Student: Which surface does this minibinder cover on its target, a bacterial macrolide ABC transporter ATP-binding protein?

Target sequence: MIEAYKINKTYYTTKKPLKVLHDVEIRIKRGRFVSIVGPSGSGKSTLLHILALLDRFDSGEYFLDNHNINLMDDKEITGLRREKIGVIFQNFYLFQYFNVFKNVELPLIIRGYPPKERKRMVEEVMEEMGLIDRLKHLPNELSGGEQQRVAIARAIVSEPEILFADEPTGNLDSRTGMKIFEILKRLNKEKGMTILFVTHNLELARLADEIIYLKDGRIVV

Starting binder sequence: MSKKEKKKKRLRERLEPLMDLMAFYMAHKHYDDHHHHHFFFGGFHHFNPEELQKQIKKVAKEYEKL

A model of the two together, with the target as the first chain:
Amino acid sequence: MIEAYKINKTYYTTKKPLKVLHDVEIRIKRGRFVSIVGPSGSGKSTLLHILALLDRFDSGEYFLDNHNINLMDDKEITGLRREKIGVIFQNFYLFQYFNVFKNVELPLIIRGYPPKERKRMVEEVMEEMGLIDRLKHLPNELSGGEQQRVAIARAIVSEPEILFADEPTGNLDSRTGMKIFEILKRLNKEKGMTILFVTHNLELARLADEIIYLKDGRIVV
Amino acid sequence: MSKKEKKKKRLRERLEPLMDLMAFYMAHKHYDDHHHHHFFFGGFHHFNPEELQKQIKKVAKEYEKL
């Protein structure tokens, strides 16, 4: 699913470069539930965003589902992100002017699904999230845990090949965070979804199929 | 493709960059605004998340009327 070789990334803040990733190598098989763990400033979110096609890398090679990312232009990258990738952020990022149904429906509108099919697909995923009775609510009427479940539904409604989660429980108390993690684990086990999540929480990281340790922008063996 | 279907396609093509721009904002909001001019969309975009949400709403509503 993911094959990344010698990935390097530098950011230019003011006038001083900040190298964040140093010859990072990572391989993730299809259907795996993988965690990246490391301290604050380790580069784990930067790595996840690069793999999710939300940021560029400076050097190295990256293959996503046998697509060579090095050879793809911006239009091709956008198409691949649309077809293959779902992303969940720590801050739920729901559109406040839309109700729950419309938030979850947006990826299907982009793909050109007709209204009846969009309704069926949204209702199915929202039933799986246990929120079928919340479709007409606005995001500010939901708890943080409910908002994150809506964000998960939006990310998976189009049936992506891989789900990237950036600190998906970081804004939640430990009990609610465990419920979100259990949903992700169920998606992996029952739907065979490939999941890569980034966390500083070692207890959650240990529950994944594989743990990847990152420190100071380097994979720790 | 009909005239209606062509307009729907153009509206979807407007909606997708707006959705992607918000995802890029979420990915990069900790780096300050000067980093986002390296984005995949080949251009620098000003990030006002409330105005962006209003634009997404406007385009989605126009699409639903077709």

Tutor: The binder's two helices lie across the target's hydrophobic Phe95, Phe98, Leu106, Ile109 and Ile110, with charged residues at the rim. The first helix continues toward the target's Phe89, His49 and Leu54. Every structure and binding effect here is computed, not measured.

Student: Say whether editing the binder with p.Ala23Gln, p.Lys57Leu, p.Ala60Leu and p.Tyr63Arg raises binding.

Tutor: It doesn't; it lowers predicted binding. Leu60 settles against the target's Phe98, Leu106 and Ile109, but position 57 loses target Tyr97, and Arg63 brings positive charge near target Arg118. Gln23, like the alanine, makes only glancing contact. Repulsion may contribute, though no edit is isolated.

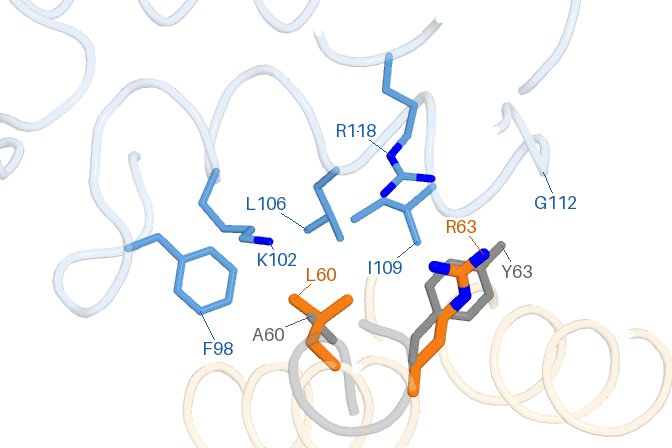
Binder edits p.Ala60Leu and p.Tyr63Arg, old side chains gray and new orange, with target Phe98, Leu106, Ile109 and Arg118 in blue. Only one of the repeated predictions is pictured each time, with dashes for its possible hydrogen bonds; some don't hold up in repeat predictions, and the text doesn't count them.

Student: Do p.Glu16Asp, p.Phe40Leu, p.Gln53Phe and p.Lys57Arg impair binding?

Tutor: Yes, predicted binding is severely impaired, and the binder has no reliable placement. Glu16 originally forms a salt bridge with target Arg82, Phe40 lies against target Leu53 through Arg56, and Gln53 and Lys57 meet target Tyr97. With all these changed, the cause is unclear.

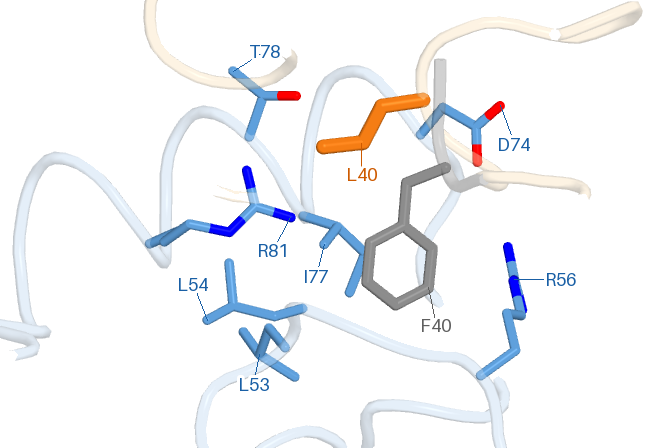
Edit p.Phe40Leu near target Leu53, Leu54, Arg56 and Ile77.

Student: Does the design with p.Asp20Asn, p.Ala27Ile, p.Phe40Tyr and p.Lys54Glu lose or gain affinity?

Tutor: It loses a great deal of predicted affinity, and its position becomes uncertain. Asparagine cannot keep Asp20's salt bridge to target Arg81, and isoleucine may crowd the spot where Ala27 meets target His49 and Leu54. The other edits could matter too.

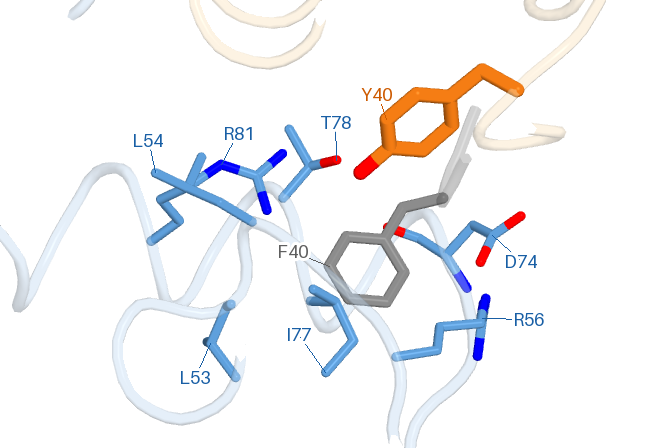
Edit p.Phe40Tyr, overlaid on the earlier pose, near target Leu53, Leu54 and Arg56.

Student: Say whether p.Ala27Leu with p.Glu50Leu raises binding.

Tutor: It doesn't; predicted binding drops steeply, leaving no trustworthy arrangement. In the running best, Glu50 only grazes target Tyr97, whereas Ala27 sits close enough to hydrogen-bond target His49 through its backbone. Crowding at 27 is the likelier explanation.

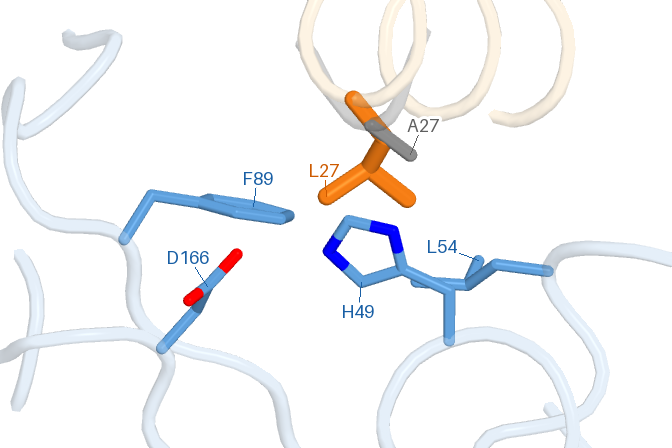
Edit p.Ala27Leu beside target His49, Leu54 and Phe89.

Student: Do p.Arg12Gln, p.Leu15Phe, p.Ala23Gln and p.Glu64Asp impair binding?

Tutor: Yes, heavily, and the predicted complex becomes unreliable. Arg12 and Leu15 ordinarily cover the target's Ile109 and Ile110. Shortening one and enlarging the other may spoil that fit, but the edits can't be separated.

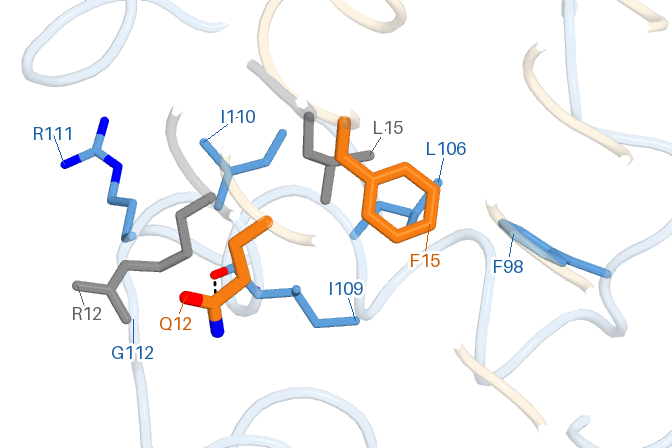
Edits p.Leu15Phe and p.Arg12Gln near target Ile109, Ile110 and Gly112.

Student: Does p.Glu64Arg lose or gain affinity relative to the running best?

Tutor: It gains predicted affinity and becomes the running best. Glu64, on the binder's second helix, sits near the like-charged target Glu105. Arginine forms a salt bridge there, hydrogen-bonds the backbone of target Lys102 and leans against target Ile109. Repulsion apparently gives way to attraction and added packing.

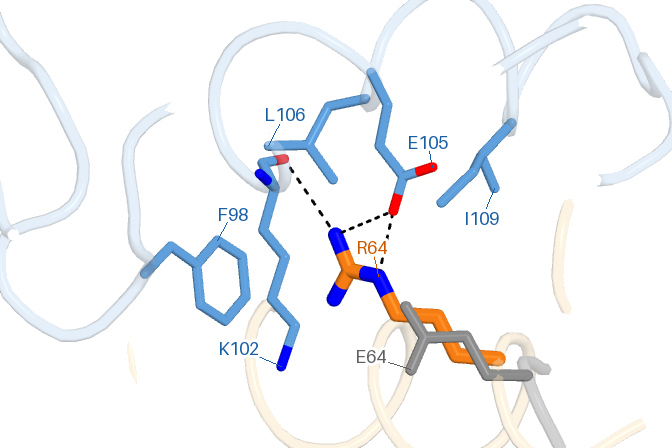
Edit p.Glu64Arg among target Lys102, Glu105 and Ile109.

Student: Say whether p.Ile56Leu raises binding.

Tutor: It doesn't; it lowers predicted binding. Either side chain touches target Phe95, but binder Ala60 loses its contact with target Phe98. The different branching may nudge the second helix in this design.

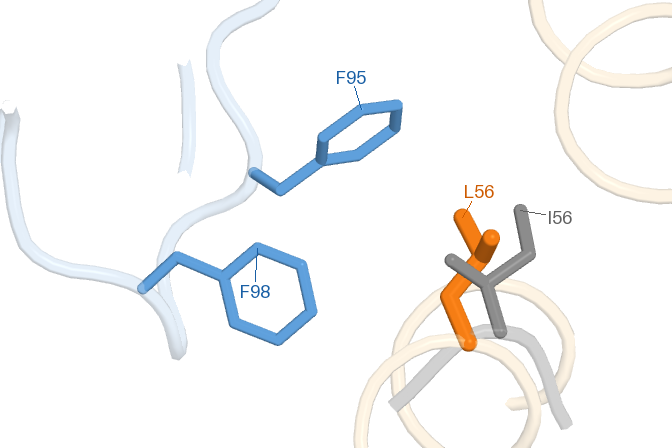
Edit p.Ile56Leu beside target Phe95 and Phe98.

Student: Does p.Phe40Gly impair binding?

Tutor: No; predicted binding is left intact, and the running best stands. By now this loop phenylalanine only brushes target Leu54 and Asp55. Glycine makes no lasting contact, while binder Phe39 picks up target Tyr11. The ring at 40 seems dispensable.

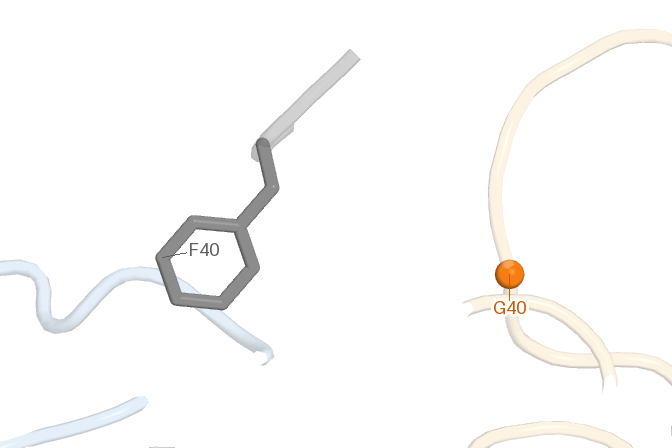
Edit p.Phe40Gly, with the old binder overlaid on the new pose and no target residue close enough to draw.

Student: Does p.Arg12Met lose or gain affinity?

Tutor: It loses predicted affinity drastically, with no dependable docking. Arg12 lies along the target's Ile109, Ile110 and Gly112. Methionine is also long and flexible, so arginine's extra reach or charged tip presumably matters, although no salt bridge shows why.

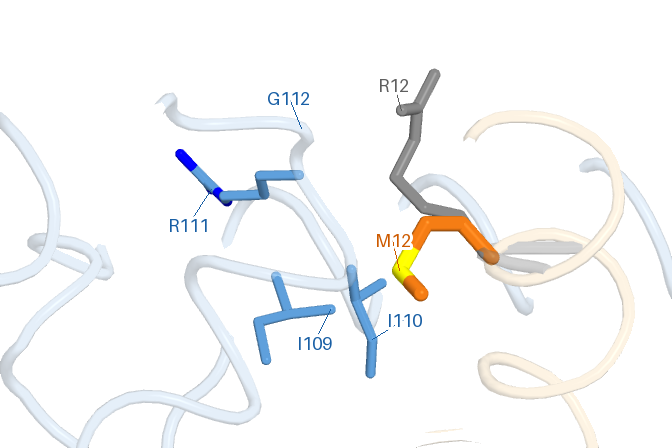
Edit p.Arg12Met, overlaid on the earlier pose, by target Ile109, Ile110 and Gly112.

Student: Say whether p.Met26Ala with p.Arg64Trp raises binding.

Tutor: It does in the prediction, and this becomes the running best. Trp64 trades the salt bridge for a hydrogen bond to target Glu105, keeps target Lys102 and Ile109, and adds Phe98 and Leu106. Ala26 retains methionine's contacts with target Phe89 and Tyr93. The broad ring plausibly buries more hydrophobic surface, but the pair shares the credit.

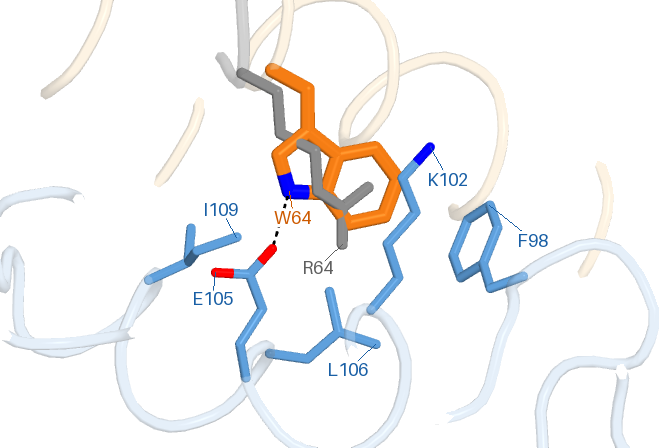
Edit p.Arg64Trp among target Phe98, Lys102, Glu105, Leu106 and Ile109.

Student: Do p.Ile56Leu and p.Lys57Leu impair binding?

Tutor: No; predicted binding holds level, so the running best stays. Position 56 keeps target Phe95 and Phe98, and 57 keeps Tyr97 and Phe98. New hydrogen bonds nearby may offset lost packing, including Trp64's against target Leu106. Leucine's cost at 56 seems to depend on its surroundings.

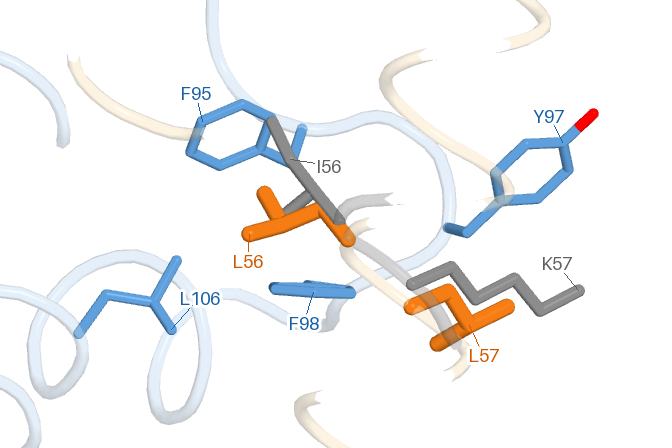
Edits p.Ile56Leu and p.Lys57Leu against target Phe95, Tyr97 and Phe98.

Student: Does the design with p.Glu16Met, p.Met22Glu, p.Ala27Gln and p.Phe40Val lose or gain affinity?

Tutor: It loses heavily in predicted affinity, and no credible complex emerges. Glutamate puts a charge where Met22 meets the target's aromatic Tyr93 and Phe95. Position 27 is enlarged again, too. Either could be responsible, though neither is isolated.

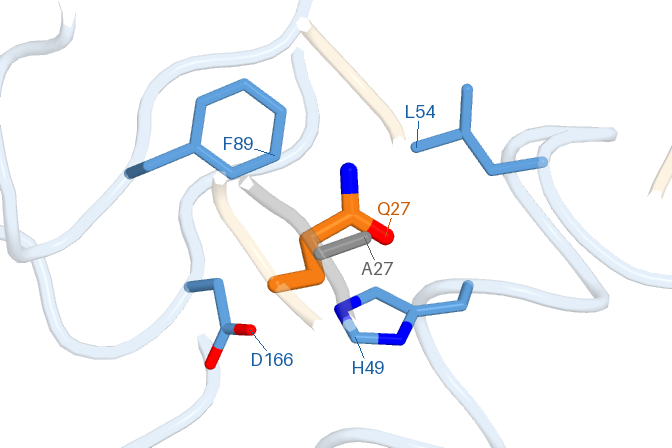
Edit p.Ala27Gln beside target His49, Leu54 and Phe89.

Student: Say whether p.Ala26Gly with p.His35Glu raises binding.

Tutor: It doesn't; predicted binding falls. Ala26 rests against target Phe89 and Tyr93, which glycine scarcely reaches, while loop position 35 has no stable contact either way. Losing the methyl group probably costs packing, and glycine may also loosen the helix.

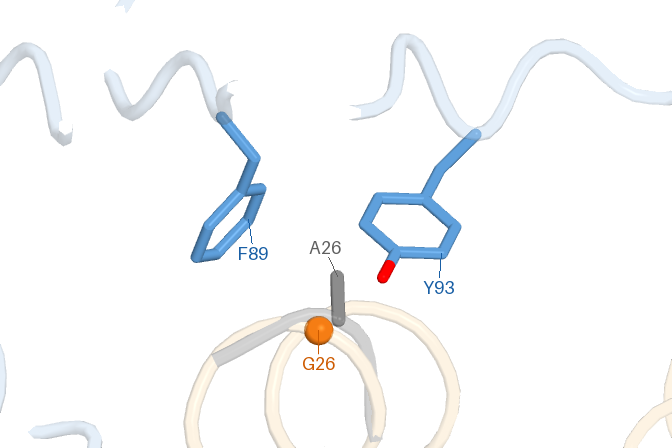
Edit p.Ala26Gly beside target Phe89 and Tyr93.

Student: Do p.Phe24Asp and p.Tyr31Ser impair binding?

Tutor: Yes, predicted binding is impaired. Serine gives up Tyr31's contact with target Tyr11, while position 24 skims target Leu54 either way. Binder Ala27 and His28 also lose their hydrogen bonds to target His49 and Asp55. New polar contacts elsewhere apparently don't compensate.

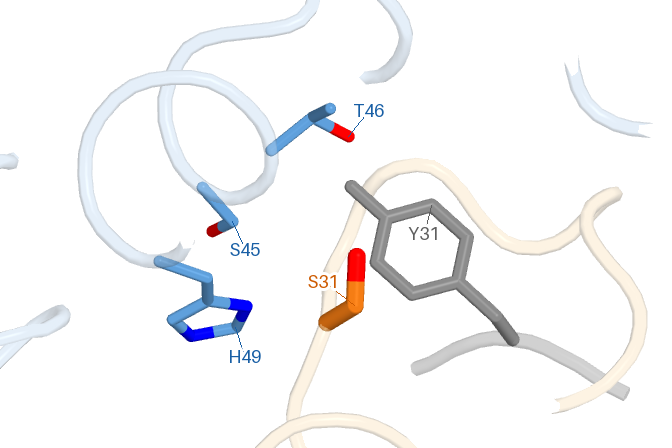
Edit p.Tyr31Ser, with the old binder overlaid on the new pose, near target Ser45, Thr46 and His49.

Student: With p.Asp20Gln and p.His28Arg, is affinity lost or gained?

Tutor: Neither gain nor loss is predicted, and the running best stays. Position 20's salt bridge to target Arg81 becomes a hydrogen bond. Position 28's hydrogen bond to target Asp55 becomes a salt bridge, though near the like-charged target Lys9. These trades may cancel.

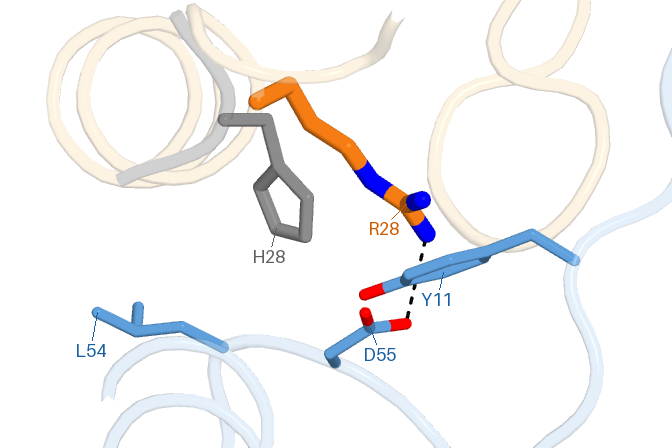
Edit p.His28Arg near target Tyr11, Leu54 and Asp55.

Student: Say whether p.Glu16Ala, p.Ala23Leu, p.His37Asp and p.Gln53Asn raise binding.

Tutor: They do in the prediction, giving a new running best. Ala16 keeps target Ile110 but lets go of Thr78 and Arg82, and binder Asp20 takes over the salt bridge to Arg82. Asn53 gains a backbone hydrogen bond with target Tyr97, while Leu23 and Asp37 touch the target only lightly. No single edit can be credited.

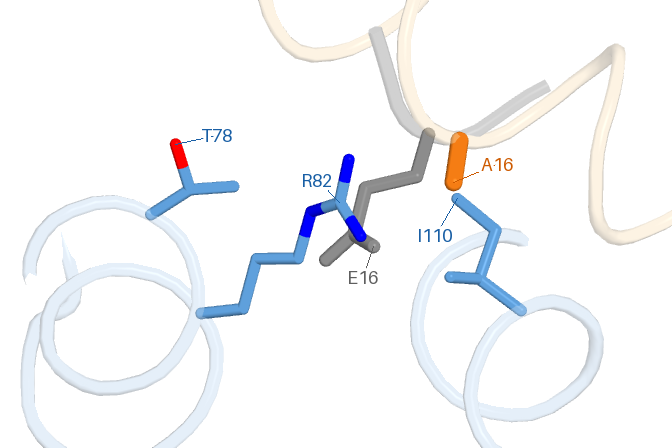
Edit p.Glu16Ala near target Thr78, Arg82 and Ile110.

Student: Do p.Phe24Asn and p.Trp64Glu impair binding?

Tutor: Yes, predicted binding is greatly impaired. Glu64 forms a salt bridge with target Lys102, but sheds tryptophan's hydrophobic contacts and again faces target Glu105. Asn24 loses the packing that Phe24 now has against target Leu54 and Arg81. Both edits may contribute.

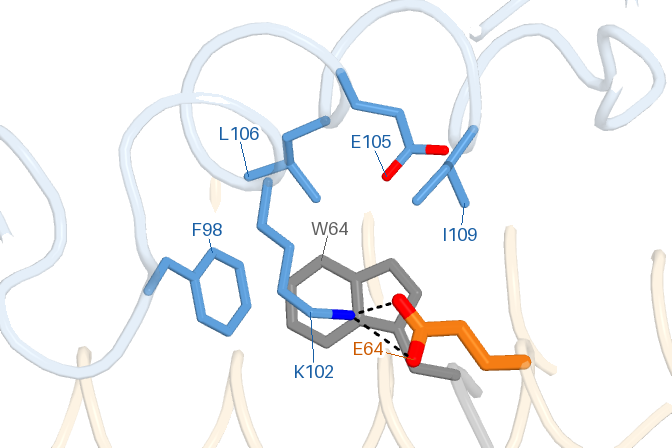
Edit p.Trp64Glu among target Phe98, Lys102, Glu105, Leu106 and Ile109.

Student: Does p.His38Pro lose or gain affinity?

Tutor: Neither, by prediction, so it isn't kept. Neither histidine nor proline at this loop position holds on to the target. Binder Ala27's hydrogen bond to target His49 and His28's packing with target Asp55 slip, without evident cost.

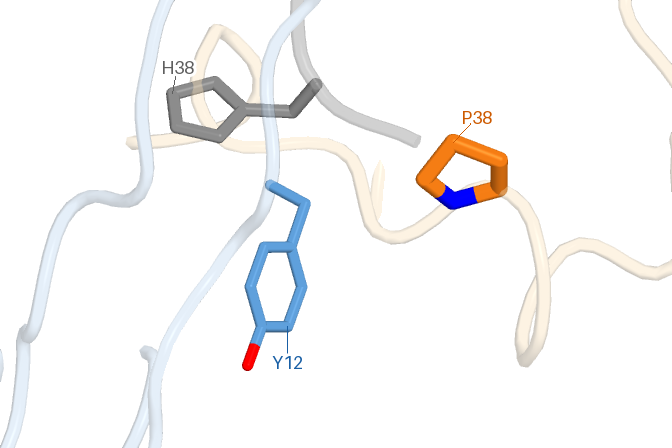
Edit p.His38Pro, with the old binder overlaid on the new pose, near target Tyr12.

Student: Which design is best overall?

Tutor: The one carrying p.Glu16Ala, p.Ala23Leu, p.Met26Ala, p.His37Asp, p.Gln53Asn and p.Glu64Trp. It is predicted to bind far better than the start, with a confidently modelled interface.

Final binder sequence: MSKKEKKKKRLRERLAPLMDLMLFYAAHKHYDDHHHDHFFFGGFHHFNPEELNKQIKKVAKEYWKL

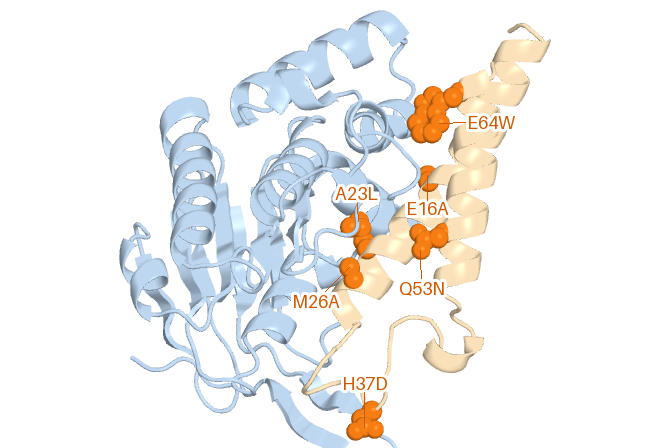
The final complex, target pale blue and binder pale orange, with side chains that differ from the start as orange spheres.

Student: So what does this target want from a binder?

Tutor: The predictions favor covering its hydrophobic patch, from Phe95 to Ile110, with binder Leu15, Met19, Met22, Ile56 and Tyr63, and keeping Arg12 at the edge. At binder position 64 they favor a large side chain that packs and donates a hydrogen bond to target Glu105: arginine or, in the best design, tryptophan. Acids there are best avoided.

Alanine suits binder positions 26 and 27, against target Phe89, Tyr93 and His49. Glycine at 26 and anything bulkier at 27 appear only in poorer designs, as do polar replacements for Phe24, though always alongside other edits. Binder position 20 seems to want an acidic or polar partner for target Arg81. Loop positions 38 and 40 tolerate the single edits tried, so the predictions favor concentrating on the helices' fit and on keeping like charges apart.